# Substitutions in a minibinder against a Psychrobacillus aspartate/glutamate racemase family protein

The target is an aspartate/glutamate racemase family protein from Psychrobacillus.

Target sequence: MKICLISATTASLAPIEKALKEVAPEVEYVHLLDSSLLKQLKEKGQIDEQITLRFDTLITLAVDAKCDGVLFTCSAFNDLANYFDEKFTIPIVRSDQGLINELLQYDNVGIVSTVKETPPVLISSLKKVRPDQIIKTVVEDGLIHLAEKGDFESHDKILQGHIDSLAEEVEVIGLSQFSIAHLKGQVQINKPIIDPAQTAVKEIIKRINESA

Starting binder sequence: MERYEAVIARIDAERPSYDLKIIARTEDGELEIVLRMNLKTFEEARRMAERGLELYEPNILEVR

All structures and binding effects described here come from computation, not from experiment.

1. The M48L substitution gives a predicted loss relative to the starting design. Met48, in the binder's helix, only grazes Leu61, Asp64 and Ala65 on a target helix. With leucine, which is similarly hydrophobic but shorter and branched, the binder cannot be placed with confidence. Those faint contacts do not explain the loss, and the starting design remains the running best.

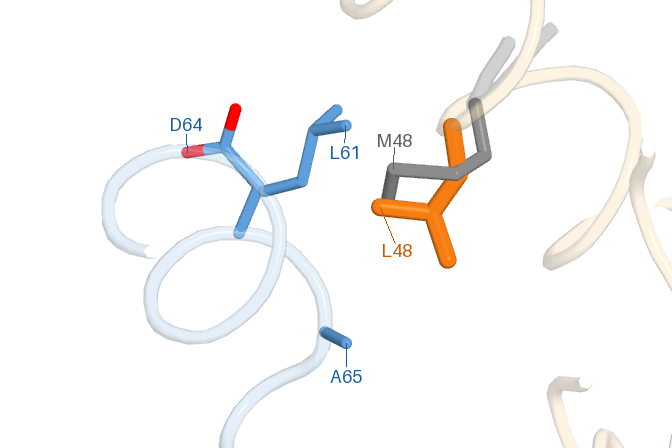
M48L beside target Leu61, Asp64 and Ala65, with the old side chain gray, the new one orange and target residues blue. The close-ups each come from a single predicted structure, whose polar contacts are dashed; some don't hold up in repeat predictions, and the text doesn't count them.

2. Y56N is far inferior by the score. Tyr56, also in the binder's helix, rests against target Arg54 and Thr57, and the asparagine candidate has no reliable pose. An aromatic ring offers a broad surface to the aliphatic parts of arginine and threonine, which a small polar amide probably cannot replace.

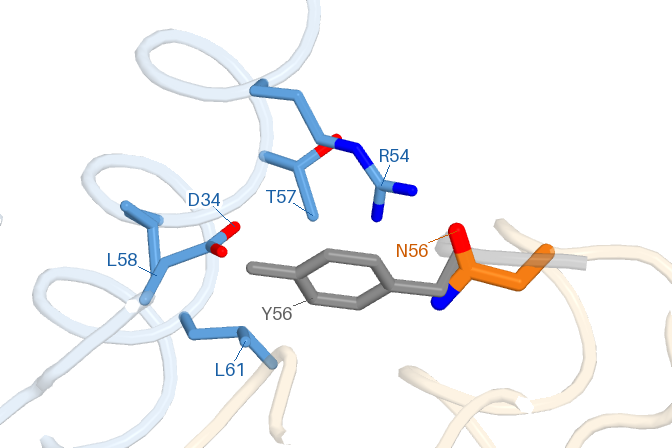
Y56N, laid onto the earlier design's pose, with target Asp34, Arg54, Thr57, Leu58 and Leu61.

3. L35A brings a predicted gain and becomes the running best. Leu35, on the binder's third strand, lies against target Leu32 and Leu61, whereas alanine only brushes these two, Leu33 and Leu58. The pose shifts, and the backbone hydrogen bond to target Leu33 passes from binder Val34 to Arg36. Binder Glu32 now meets target Ser36 and binder Val34 meets target Arg54, while binder Leu31 and Ile33 lose their contacts with target Ser36 and Asp34, respectively. The smaller side chain may let the strand settle into a better alignment, repaying the packing it gives up.

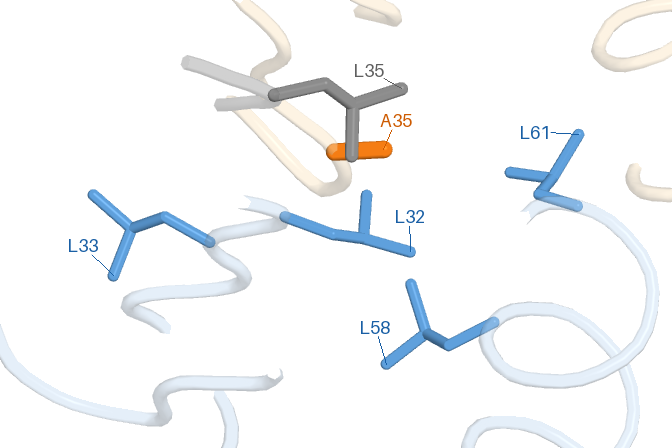
L35A, with the old binder laid onto the new pose, among target Leu32, Leu33, Leu58 and Leu61.

4. With V34Y, the predicted loss is large. In the running best, Val34 on the binder's third strand lies against target Arg54, but the tyrosine candidate yields no dependable pose. Valine is compact and favors strand geometry, and a long aromatic side chain may not fit the same space.

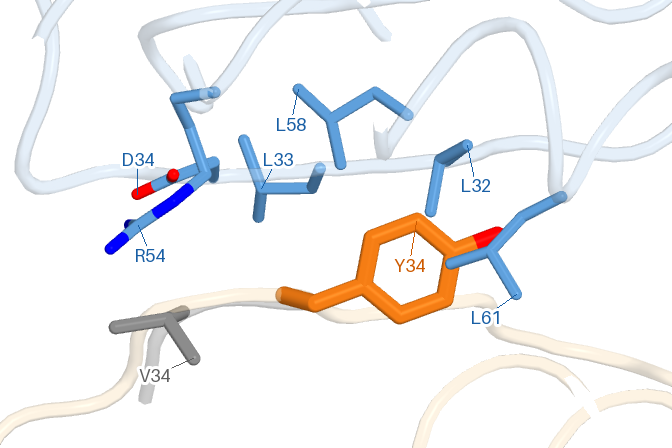
V34Y, laid onto the earlier design's pose, with target Leu32, Leu33, Asp34, Arg54, Leu58 and Leu61.

5. R47W is inferior to the running best by the score. Arg47, in the binder's helix, donates a hydrogen bond to the backbone of target Asp64. Tryptophan leans against that residue without making the bond, and binder Met48 loses its packing against Asp64 too. The site seems better served by a flexible, positively charged donor than by a rigid ring.

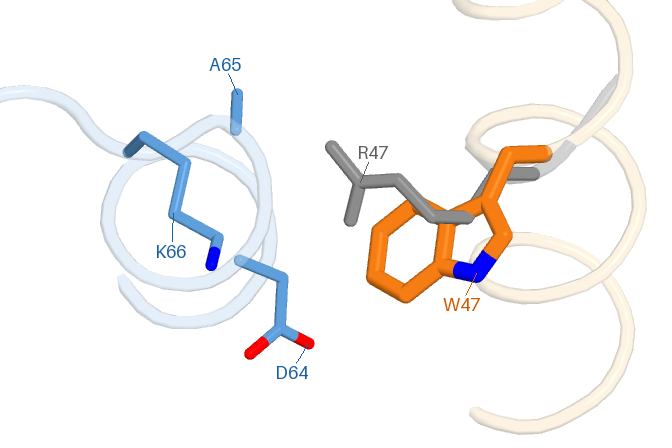
R47W next to target Asp64, Ala65 and Lys66.

6. A large predicted loss follows M48Y. In the running best, binder Met48 sits against target Leu61, Asp64 and Ala65, and with tyrosine the placement of the binder becomes uncertain. The ring is plausibly too bulky and inflexible for this spot between the two helices.

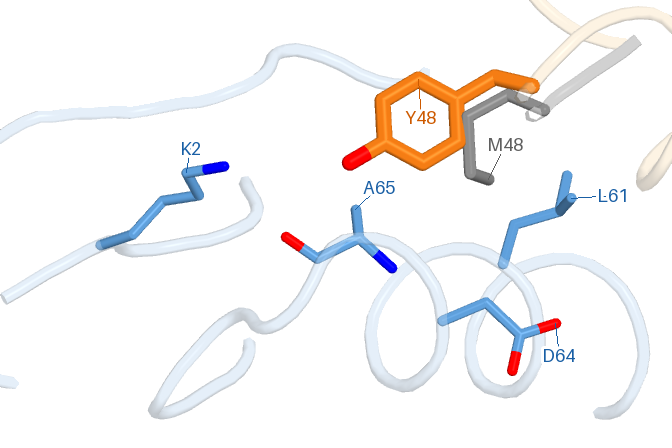
M48Y with target Lys2, Leu61, Asp64 and Ala65.

7. M48L, now made alongside Ala35, is superior by the score and is carried forward. Binder Leu48 keeps methionine's contacts with target Asp64 and Ala65 but gives up the one with Leu61, so added contact does not account for the gain. Leucine favors helices and has less flexibility to lose on binding, which may help in the shifted pose. The same substitution gives a predicted loss in candidate 1, so its value depends on the residue at binder position 35.

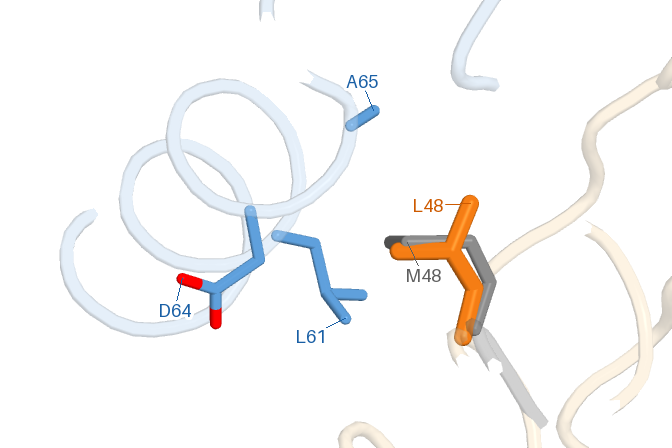
M48L beside target Leu61, Asp64 and Ala65.

8. R64Q leaves the score essentially unchanged and is not kept. Neither arginine nor glutamine at the binder's C-terminus holds a steady contact with the target. This is consistent with a terminal charge that matters little in this design.

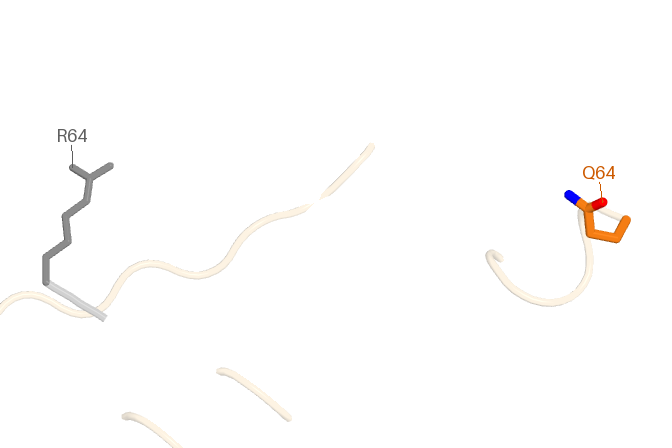
R64Q, with the old binder laid onto the new pose and no target residue close enough to be drawn.

9. N38T is level with the running best by the score. Asparagine and threonine, both small and polar, make only glancing contact from the binder's third strand with target Val30 and His31. Elsewhere, binder Asn59 comes to rest against target Leu53, without evident benefit. Asn38 is retained.

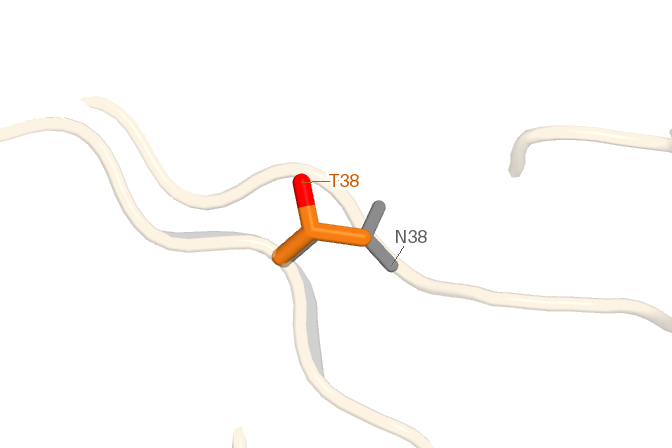
N38T, with no target residue close enough to be drawn.

10. V34K produces a large predicted loss. Binder Val34 adjoins target Arg54, and the lysine candidate has no trustworthy pose. Repulsion between two positive charges could contribute, but neutral tyrosine fares similarly at this position. The simpler inference is that the site needs a short side chain that suits a strand.

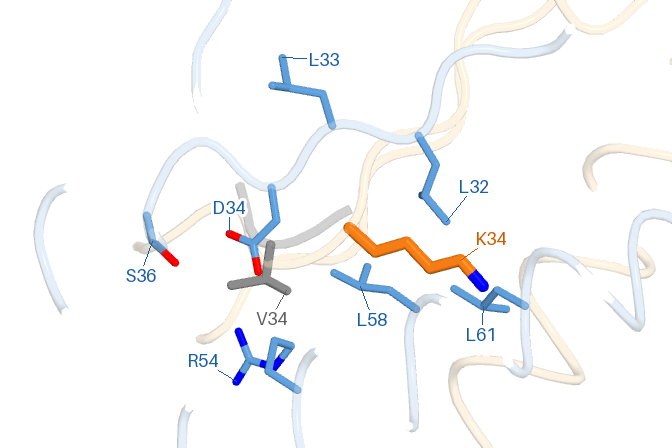
V34K, laid onto the earlier design's pose, with target Leu32, Leu33, Asp34, Ser36, Arg54, Leu58 and Leu61.

11. By the score, L55H is inferior. Leu55, in the binder's helix, spans target Thr57, Thr60 and Leu61, while histidine reaches only Thr57. The methyl groups of these target residues form a largely nonpolar patch, which a polar imidazole presumably covers less well than leucine.

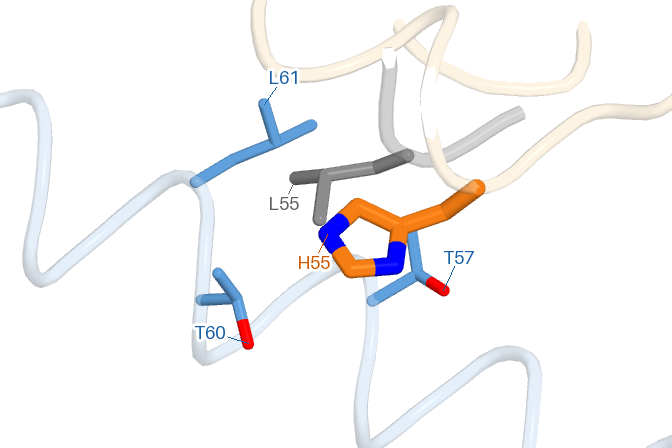
L55H facing target Thr57, Thr60 and Leu61.

12. For R51D, the result is a large predicted loss. Arg51, in the binder's helix, lies along target Asp64 and forms a salt bridge with it. Aspartate removes both interactions and puts a negative charge close to the target's carboxylate. Turning an attraction into a repulsion is the likely cause.

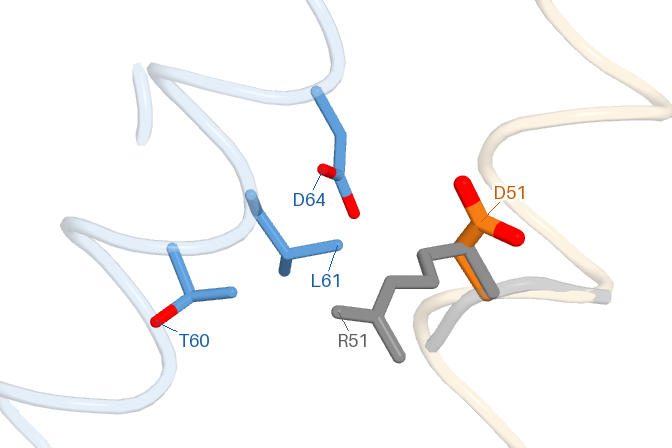
R51D near target Thr60, Leu61 and Asp64.

13. G52Q proves far inferior by the score. Gly52, in the binder's helix, is just within reach of target Leu61, and the glutamine candidate cannot be reliably positioned. Although glycine makes little contact, its lack of a side chain may be what allows the two helices to approach closely.

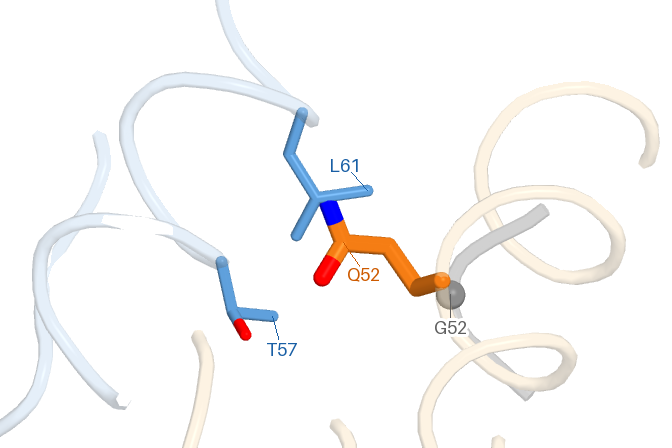
G52Q, laid onto the earlier design's pose, with target Thr57 and Leu61.

14. E32A makes no appreciable difference to the score. Glu32, on the binder's third strand, skims target Ser36 and Lys39, and alanine keeps only the light contact with Ser36. The glutamate forms no salt bridge in this design, which may be why removing it costs so little. The running best is unchanged.

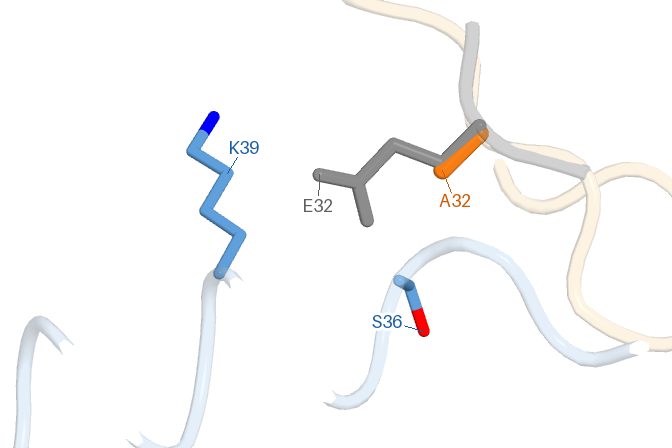
E32A near target Ser36 and Lys39.

15. K40R scores about the same as the running best and is not adopted. From a binder loop, lysine and arginine each form a salt bridge with target Glu28. Either long, positively charged side chain appears to serve.

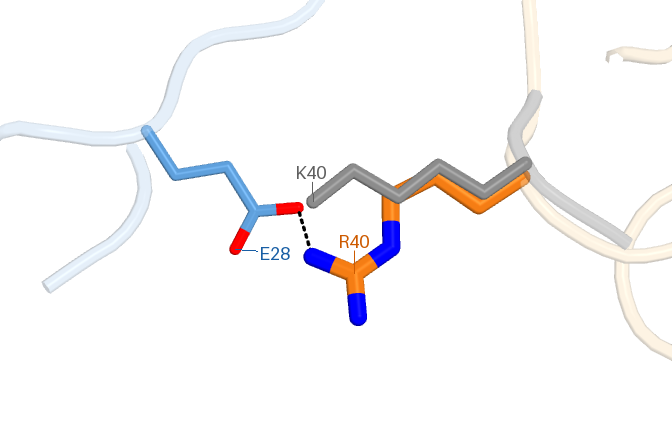
K40R beside target Glu28.

16. N59L yields a predicted gain and becomes the running best. Asn59, in a loop after the binder's helix, has no steady target contact, whereas leucine nestles against target Leu53 and Thr57. Binder Met37 gains contact with target Leu61, and binder Glu32 forms a salt bridge with target Arg54 while also approaching the like charge of target Asp34. Binder Leu55 loses its contact with target Thr57, as does binder Tyr56 with target Arg54. Covering more nonpolar surface is a plausible source of the gain, though these rearrangements may share in it.

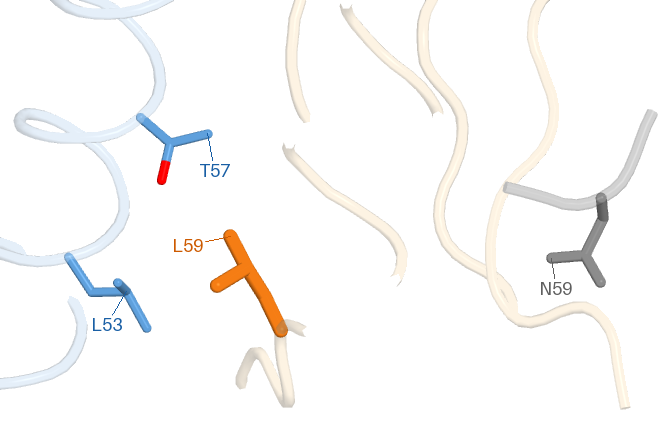
N59L, with the old binder laid onto the new pose, beside target Leu53 and Thr57.

The best design overall combines L35A, M48L and N59L. It is far superior to the start by the score, and its interface is predicted with confidence.

Final binder sequence: MERYEAVIARIDAERPSYDLKIIARTEDGELEIVARMNLKTFEEARRLAERGLELYEPLILEVR

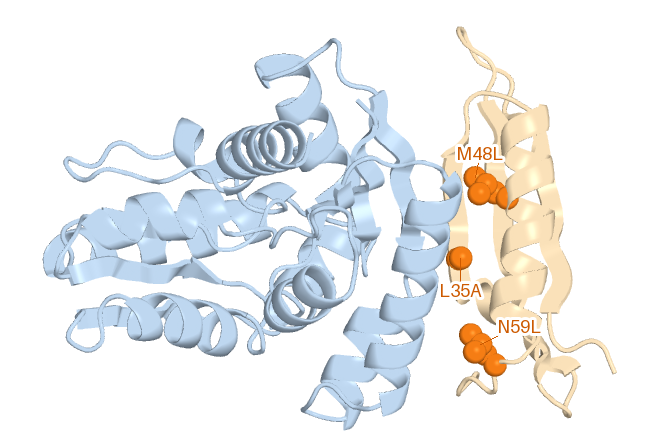
The final complex, with the target pale blue, the binder pale orange and the side chains that differ from the start as orange spheres.

Against this target, the predictions favor nonpolar coverage of the helix running from Leu53 to Ala65. Binder Leu59 covers target Leu53 and Thr57, binder Tyr56 also meets Thr57, binder Leu55 covers Thr60 and Leu61, and binder Leu48 meets Asp64 and Ala65. Along the target's strand, binder Arg36 makes a backbone hydrogen bond with Leu33, and binder Met37 lies against Val30 and Leu32. Target Asp64 is best matched by arginines at binder positions 47 and 51, one bonding to its backbone and the other to its carboxylate. The final model also has salt bridges from binder Glu32, Glu44 and Glu62 to target Arg54, Lys2 and Lys44, respectively, though their contributions are not isolated.

The predictions also favor small residues where the fit appears tight: valine at binder position 34, alanine at 35 and glycine at 52. Leucine at 48 is preferred only alongside Ala35. They disfavor long side chains at 34 and 52, aromatic rings at 47 and 48, a negative charge at 51, and polar replacements at 55 and 56.